Mutations in a nanobody designed against a Pseudomonas putative acyl carrier protein

Target, the putative acyl carrier protein from Pseudomonas: MDKKTTIKHWLVAYIADLVGIDQAEVAQDVPFSTFGLDSAAVIGMTGDLSDWLSTEIDPTVVYEHPTIEALATHAWEASETAAA

Starting nanobody (VHH), numbered sequentially along the chain: EVQLVESGGGLVQAGESLRLSCAASGSISSGNFVGWYRQPPGKQREGVAAIFGRRLILYAESVKGRFAISKANAKNTVYLQMNSLRPEDTAVYYCKVRVNGVGYWGQGTQVTVSS

The predicted pose of the binder on its target:
Amino acid sequence: MDKKTTIKHWLVAYIADLVGIDQAEVAQDVPFSTFGLDSAAVIGMTGDLSDWLSTEIDPTVVYEHPTIEALATHAWEASETAAA
Amino acid sequence: EVQLVESGGGLVQAGESLRLSCAASGSISSGNFVGWYRQPPGKQREGVAAIFGRRLILYAESVKGRFAISKANAKNTVYLQMNSLRPEDTAVYYCKVRVNGVGYWGQGTQVTVSS
Repeated sequence: MDKKTTIKHWLVAYIADLVGIDQAEVAQDVPFSTFGLDSAAVIGMTGDLSDWLSTEIDPTVVYEHPTIEALATHAWEASETAAA
Repeated sequence: EVQLVESGGGLVQAGESLRLSCAASGSISSGNFVGWYRQPPGKQREGVAAIFGRRLILYAESVKGRFAISKANAKNTVYLQMNSLRPEDTAVYYCKVRVNGVGYWGQGTQVTVSS
């Protein structure tokens, strides 16, 4: 499984558990606010992702990348840049 | 404020098992993310196993089938059972919890696996 897809699955699992819905119901192209998540929850999630990946992710990027797809793409790109 | 203390590390031979414990001074029953991380010599810390909320469990691919994470909320303790250990599992192992948006780390426990 490629790295970006792995990150998407991580975020889907995180949000599904946090909100209490099935992973299949977690849309990847809608804003995090659609799930009723406030800024603190999204910032904490981003910090946990950063720690999991050993990749520094500025939590404020969620304002520029407010969906699973966008955040996962950003995180994947950041991880590739750190490797280079 | 939560304080975390890891224990159970040590020196073992390849193929053996260890069980790590992470005792918390505060309640972790409402935690959103509880996990184990490791830092191999000369490398960055990496995620090993995590429990999301109540039941969702994720593992790093390199440890699936060998490691098992569990949580005993009544004891405020998180465990990592490590079976079939390999030299590449050698690292300092840390536990982490996130409570009310704040992440807390333990000081780490050394695990050394010799061939």

All structures and binding outcomes described here come from computation, and none is a measurement.

Trial 1. If p.Leu56Trp is tested, it is predicted to come out about level with the template, the best design so far and at this point the starting nanobody. Binder Leu56, in CDR2, packs against target Ala13 and Asp17. Tryptophan keeps Asp17 and exchanges Ala13 for Gln23, while binder Phe52 takes up contact with Ala13. The larger ring seems to redistribute the packing without improving it, and Leu56 stays.

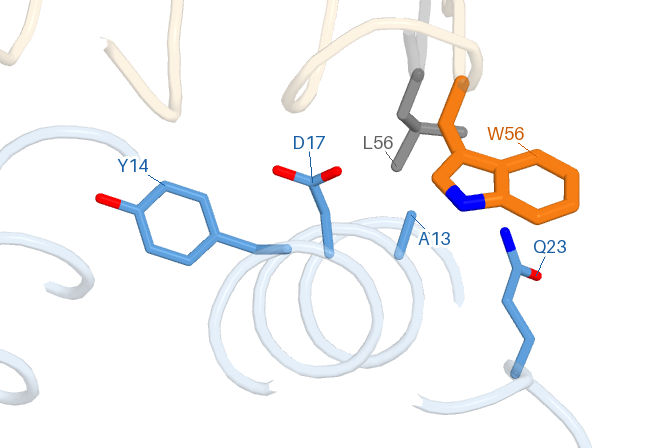
Close-up of p.Leu56Trp with target Ala13, Tyr14, Asp17 and Gln23, showing the old side chain in gray, the new one in orange and target residues in blue. The close-ups each come from a single predicted structure, whose polar contacts are dashed; the description keeps to bonds found in a majority of the models.

Trial 2. The mutation p.Tyr59Phe is classified as roughly neutral for predicted affinity. This CDR2 position only grazes target Trp52, whether it holds tyrosine or phenylalanine. The hydroxyl that is removed therefore appears to contribute little to the interface, and the template is unchanged.

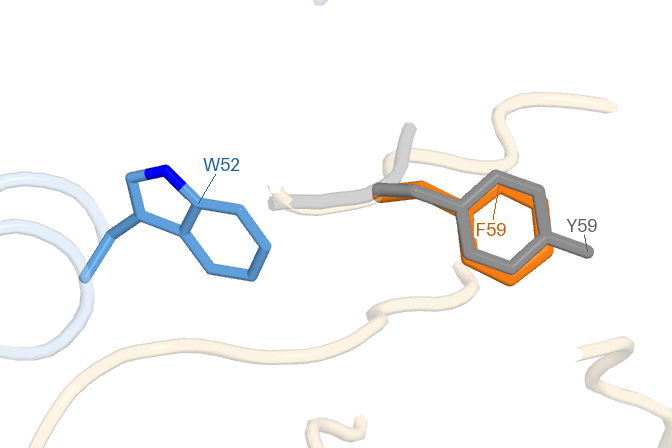
Close-up of p.Tyr59Phe with target Trp52.

Trial 3. Carrying p.Lys96Asn, the binder is expected to attach to the target far less firmly than the template. Binder Lys96, in CDR3, forms salt bridges with target Asp48 and Asp51 and packs against the latter. The variant has no reliably placed complex from which to read new contacts. Asparagine is shorter and uncharged, so it probably cannot reach or compensate this acidic patch. Lys96 is retained.

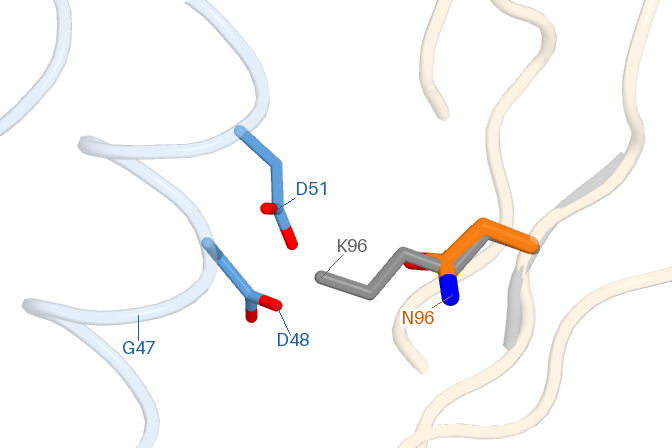
Close-up of p.Lys96Asn, overlaid on the template's pose, with target Gly47, Asp48 and Asp51.

Trial 4. According to the prediction, the p.Leu56Tyr variant binds about as well as the template and does not replace it. Tyrosine keeps the leucine's contact with target Ala13 but trades Asp17 for Gln23. Together with trial 1, this suggests that binder position 56 has room for an aromatic ring and gains little from reaching Gln23.

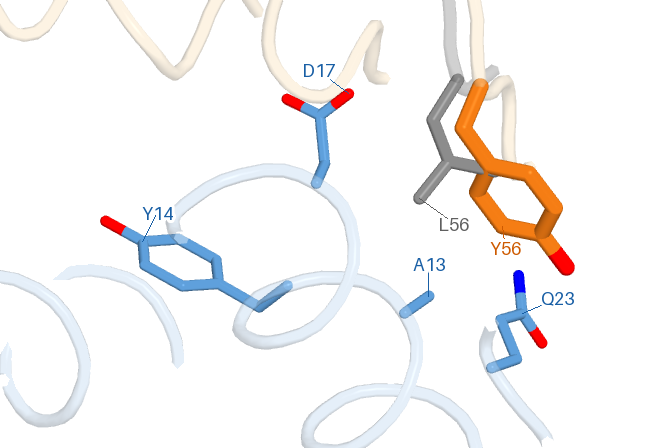
Close-up of p.Leu56Tyr with target Ala13, Tyr14, Asp17 and Gln23.

Trial 5. With p.Phe33Thr, the modelled complex appears more stable than that of the template. Binder Phe33, in CDR1, lies against target Trp10, Tyr14 and Asp48. Threonine gives up the aromatic contacts but stays against Asp48 and hydrogen-bonds to it. Binder Phe52 now also touches Asp48, and binder Arg98 gains a hydrogen bond to the backbone of target Gly47. In the framework, binder Gly47 loses its backbone hydrogen bond with target Trp52, and binder Trp105 leaves target Asp51. A small hydroxyl-bearing residue plausibly suits the carboxylate better than a phenyl ring does. This variant becomes the template.

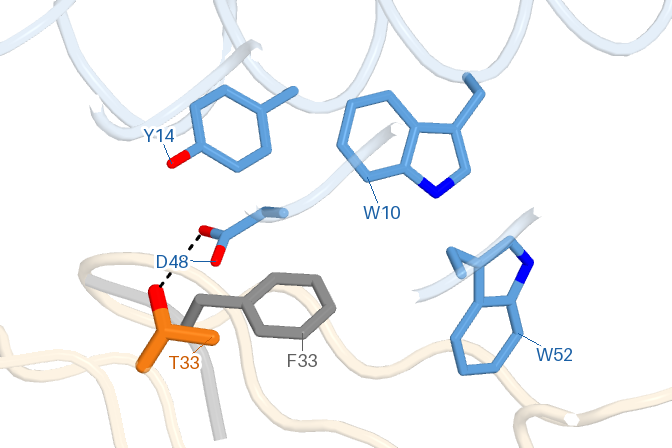
Close-up of p.Phe33Thr with target Trp10, Tyr14, Asp48 and Trp52.

Trial 6. If p.Val99Leu is tested, the prediction is that it should roughly match the template. Neither valine nor leucine at this CDR3 position makes lasting contact with the target, so the extra carbon probably has nothing there to engage. Val99 remains.

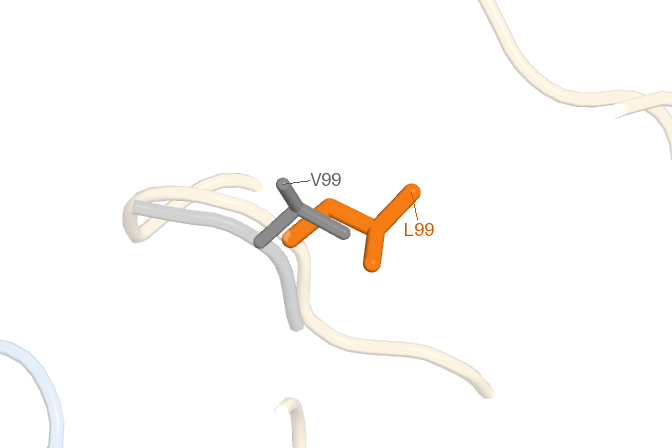
Close-up of p.Val99Leu, with no target residue near enough to be drawn.

Trial 7. The mutation p.Thr33Ile is classified as reducing predicted affinity. Isoleucine is branched like threonine but lacks a hydroxyl, and it contacts target Tyr14 instead of bonding to Asp48. Binder Phe52 also leaves Asp48, Leu58 leaves target Trp52, and Arg55 loses its backbone hydrogen bond to target Asp17. New bonds from binder Gly47 to target Trp52, binder Gly53 to target Asp17 and binder Lys96 to target Asp48 evidently do not compensate. The result supports a role for the hydroxyl, and Thr33 is kept.

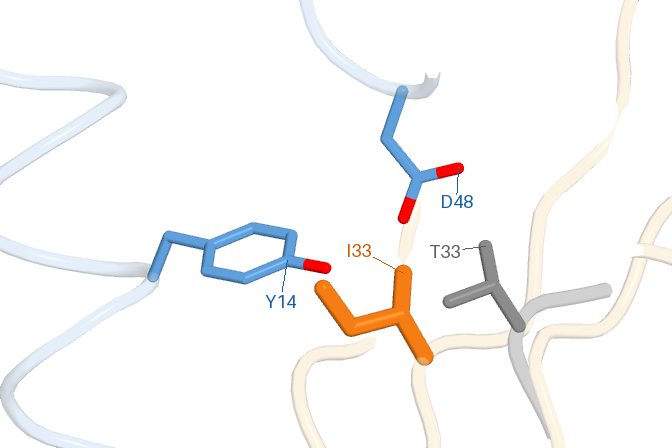
Close-up of p.Thr33Ile with target Tyr14 and Asp48.

Trial 8. Carrying p.Lys96Arg, the binder is predicted to hold the target less firmly. Arginine reproduces the packing and salt bridge that lysine makes with target Asp51 in this template. The losses lie in CDR2, where binder Arg54 and Arg55 no longer make backbone hydrogen bonds to target Asp17. The bulkier guanidinium group may shift how the nanobody sits, in which case positive charge alone is not sufficient here. Lys96 stays.

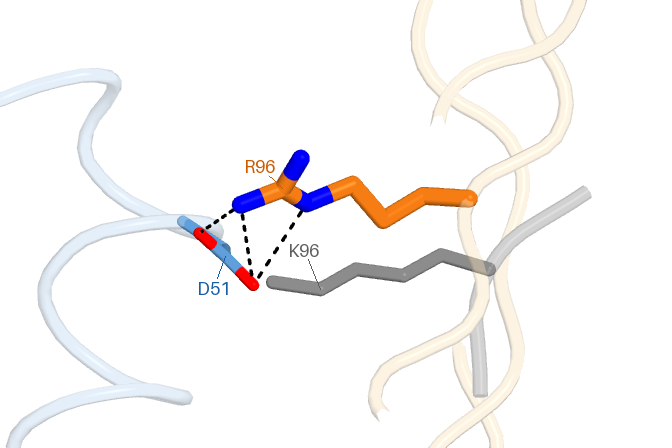
Close-up of p.Lys96Arg with target Asp51.

Trial 9. According to the prediction, the p.Arg98Tyr variant binds far worse than the template and is dropped. Binder Arg98, in CDR3, lies across target Gly44 and Gly47, hydrogen-bonds to the backbone of the latter, and forms salt bridges with Asp48 and Asp51. No dependable binding geometry emerges with tyrosine. A rigid, neutral ring presumably cannot replace a flexible side chain that serves the backbone and the carboxylates at once.

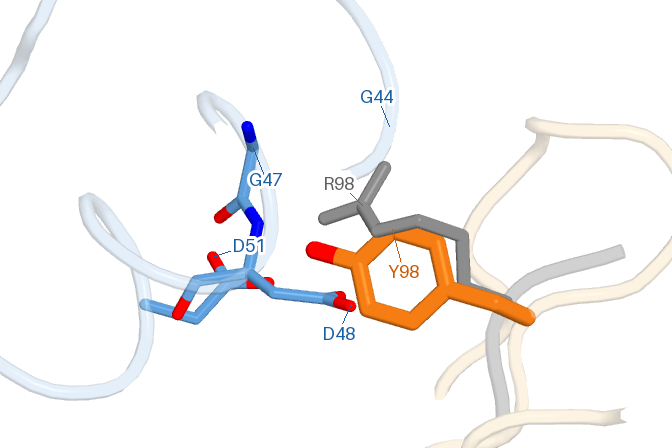
Close-up of p.Arg98Tyr, overlaid on the template's pose, with target Gly44, Gly47, Asp48 and Asp51.

Trial 10. With p.Arg54Tyr, the computed complex appears more stable than that of the template. Binder Arg54, in CDR2, packs against target Asp17 and hydrogen-bonds to it through the backbone, without forming a salt bridge. Tyrosine preserves these interactions and adds packing against target Leu18. The charge thus seems dispensable, while the ring offers the leucine a broad nonpolar face. Tyr54 joins Thr33 in the template.

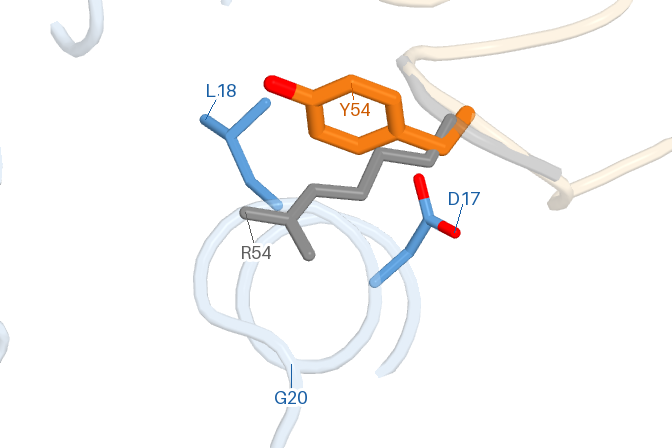
Close-up of p.Arg54Tyr with target Asp17, Leu18 and Gly20.

Trial 11. If p.Phe52Ile is tested, it is predicted to fall far behind the template. Binder Phe52, in CDR2, rests against target Trp10, Tyr14, Asp48 and Trp52, a largely aromatic cluster. The isoleucine variant cannot be positioned on the target with confidence. Isoleucine is also hydrophobic, so the likely deficit is the reach and flat shape of the phenyl ring. Phe52 is retained.

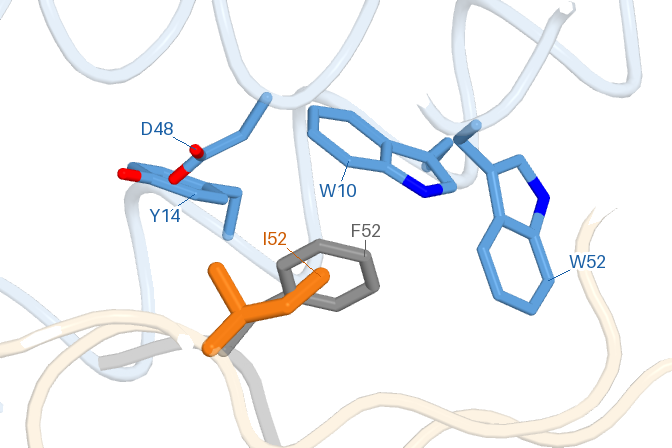
Close-up of p.Phe52Ile with target Trp10, Tyr14, Asp48 and Trp52.

Trial 12. The mutation p.Gly53Arg is classified as enhancing predicted affinity. Binder Gly53, in CDR2, has no side chain and only brushes target Asp17 and Leu18. Arginine packs against target Tyr14 and Leu18. No salt bridge appears, so the benefit probably comes from the long side chain covering surface that glycine leaves open. Arg53 is carried forward with Thr33 and Tyr54.

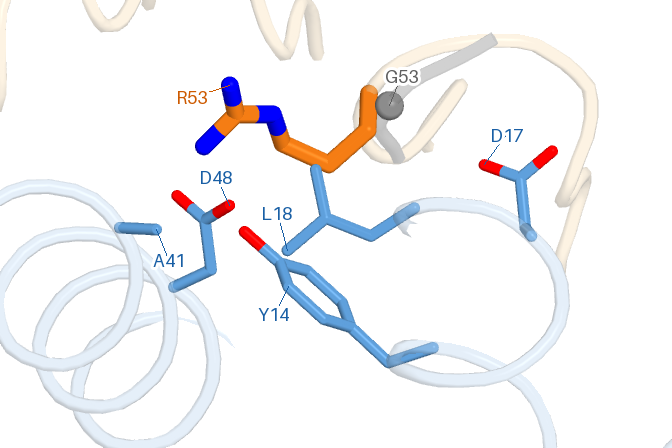
Close-up of p.Gly53Arg with target Tyr14, Asp17, Leu18, Ala41 and Asp48.

Trial 13. Carrying p.Thr33Phe, the binder is expected to attach far less firmly than the template. The reversion removes the hydroxyl that bonds to target Asp48, and no trustworthy complex is obtained. The starting nanobody does accommodate Phe33, so context appears to matter. One possibility is that the ring now competes with binder Arg53 for space beside target Tyr14. Thr33 remains.

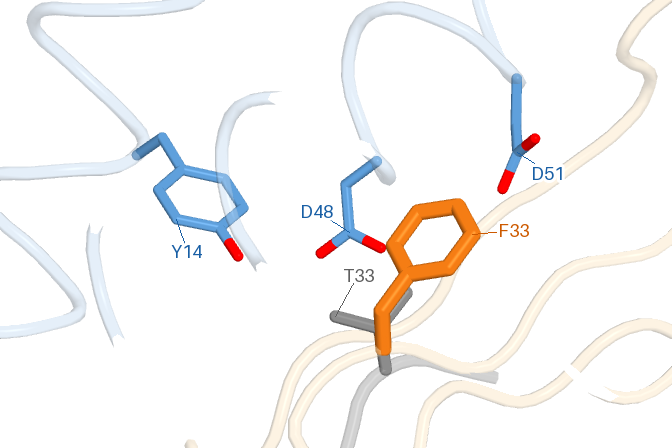
Close-up of p.Thr33Phe, overlaid on the template's pose, with target Tyr14, Asp48 and Asp51.

Trial 14. According to the prediction, the p.Phe52Val variant binds far worse than the template and is discarded. As with isoleucine, its placement on the target is uncertain. Valine is smaller still and is unlikely to span target Trp10, Tyr14, Asp48 and Trp52 as phenylalanine does, which strengthens the case for an aromatic ring at binder position 52.

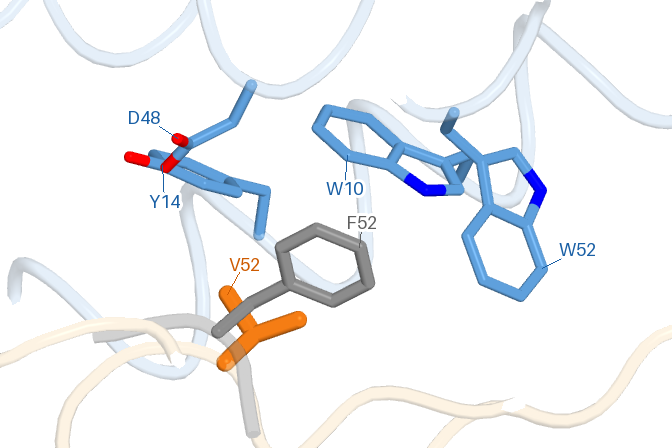
Close-up of p.Phe52Val with target Trp10, Tyr14, Asp48 and Trp52.

Trial 15. With p.Arg98Lys, the modelled complex appears much less stable than that of the template. Lysine keeps the salt bridge to target Asp48 but loses the one to Asp51, along with the contacts at target Gly44 and Gly47. Binder Thr33 also disengages from Asp48, and binder Tyr54 loses its backbone hydrogen bond to target Asp17, although binder Gly47 regains its bond with target Trp52. The charge is conserved, so the guanidinium group, with its breadth and multiple hydrogen-bond donors, is probably what matters. Arg98 stays.

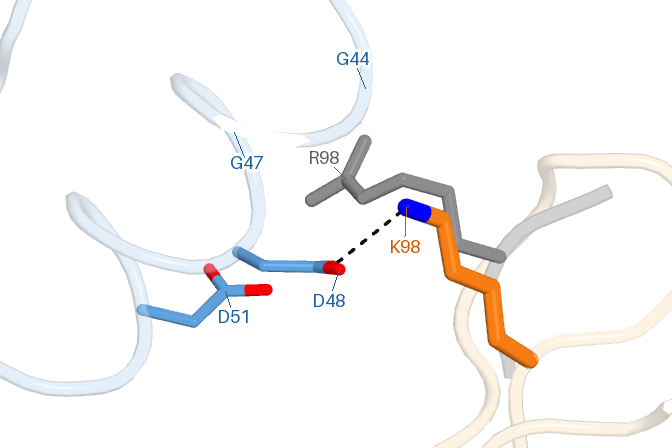
Close-up of p.Arg98Lys with target Gly44, Gly47, Asp48 and Asp51.

Trial 16. If p.Tyr54Arg is tested, it is expected to come out far behind the template. The restored arginine packs against target Asp17 and Leu18, as tyrosine does, but the backbone hydrogen bond to Asp17 disappears, as does the salt bridge from binder Arg55 to that residue. Contact with Leu18 is therefore not the whole explanation for tyrosine's advantage. The reversion places arginines at binder positions 53, 54 and 55, and their mutual repulsion may unsettle the loop. Tyr54 is kept.

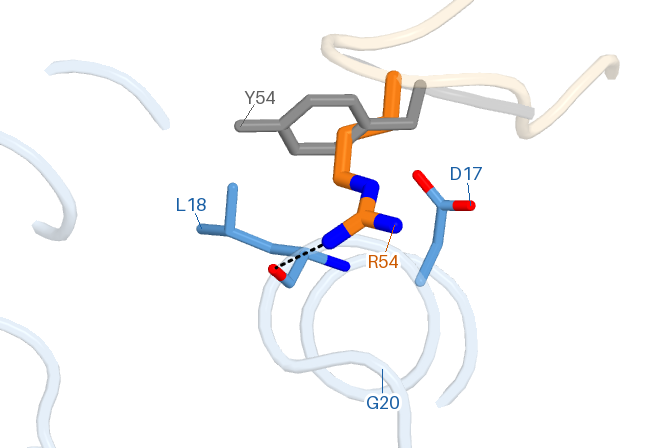
Close-up of p.Tyr54Arg with target Asp17, Leu18 and Gly20.

Trial 17. The mutation p.Val34Leu is classified as lowering predicted affinity. Neither residue at this CDR1 position touches the target consistently, and the only change in contacts is a new hydrogen bond from binder Arg53 to target Tyr14. The contacts do not account for the decline, though an indirect effect on neighbouring binder Thr33 is conceivable. Val34 remains.

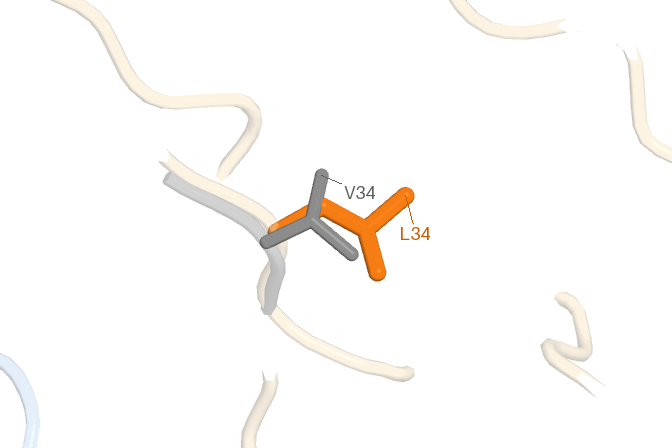
Close-up of p.Val34Leu, with no target residue near enough to be drawn.

Trial 18. Carrying p.Arg98Met, the binder is predicted to attach far less firmly, and no credible arrangement of the complex is found. Methionine is long and flexible, but it can neither pair with target Asp48 and Asp51 nor donate a side-chain hydrogen bond to the backbone of target Gly47. Read alongside tyrosine and lysine, it suggests that neither bulk, length nor charge alone replaces arginine. Arg98 is retained.

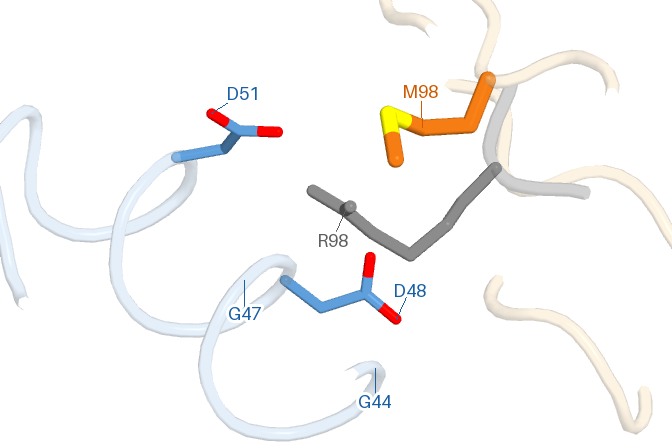
Close-up of p.Arg98Met, overlaid on the template's pose, with target Gly44, Gly47, Asp48 and Asp51.

Trial 19. According to the prediction, the p.Ala50Trp variant binds better than the template. Binder position 50, in CDR2, contacts target Trp52 before and after the mutation, but an indole offers much more surface than a methyl group. Binder Arg53 gains a hydrogen bond to target Tyr14, which is unlikely to explain the gain alone because it also appears in trial 17. In the framework, binder Tyr37 leaves target Asp51 and Trp52, and binder Arg45 loses its backbone hydrogen bond to target Ser54. Fuller packing between the tryptophans plausibly outweighs these losses, and the variant becomes the template.

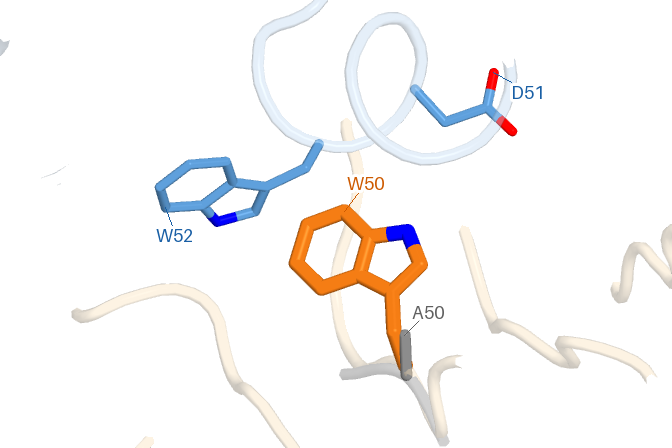
Close-up of p.Ala50Trp with target Asp51 and Trp52.

The best design overall carries p.Phe33Thr, p.Ala50Trp, p.Gly53Arg and p.Arg54Tyr. It is predicted to bind far better than the starting nanobody, and its interface is modelled with confidence.

Final sequence: EVQLVESGGGLVQAGESLRLSCAASGSISSGNTVGWYRQPPGKQREGVAWIFRYRLILYAESVKGRFAISKANAKNTVYLQMNSLRPEDTAVYYCKVRVNGVGYWGQGTQVTVSS

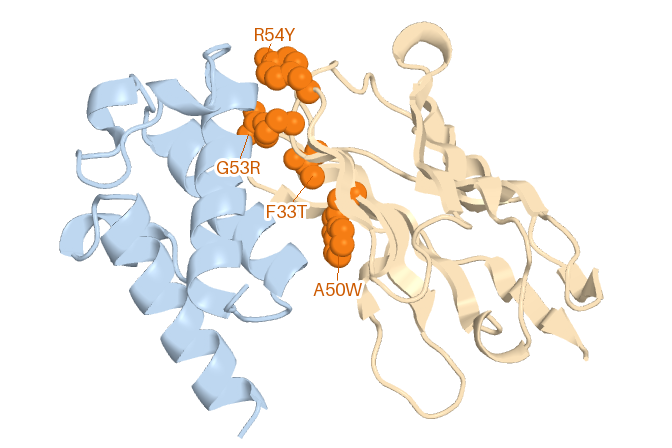
The whole final complex, with the target in pale blue, the binder in pale orange and the side chains that differ from the start as orange spheres.

The predictions favor a binder that meets the acidic and aromatic parts of the target's helical surface with different chemistry. At target Asp48 and Asp51, they favor arginine at binder position 98, which also bonds to the backbone of target Gly47, lysine at 96 to pair with Asp51, and a small hydroxyl-bearing threonine at 33 for Asp48. At target Trp10, Tyr14 and Trp52, they favor large flat rings: binder Phe52 spans the cluster, and binder Trp50 lies against Trp52 with support from Leu58. Along target Tyr14, Asp17 and Leu18, they favor the packing of binder Arg53 and Tyr54, with the backbone at 54 and 55 and the charge of Arg55 engaging Asp17.

Binder positions 56, 59 and 99 tolerate the substitutions tried, with no predicted benefit. The predictions argue against smaller aliphatic residues at 52, isoleucine or phenylalanine at 33, arginine at 54, leucine at 34 and every replacement tried at 96 and 98, including exchanges between lysine and arginine that preserve the charge.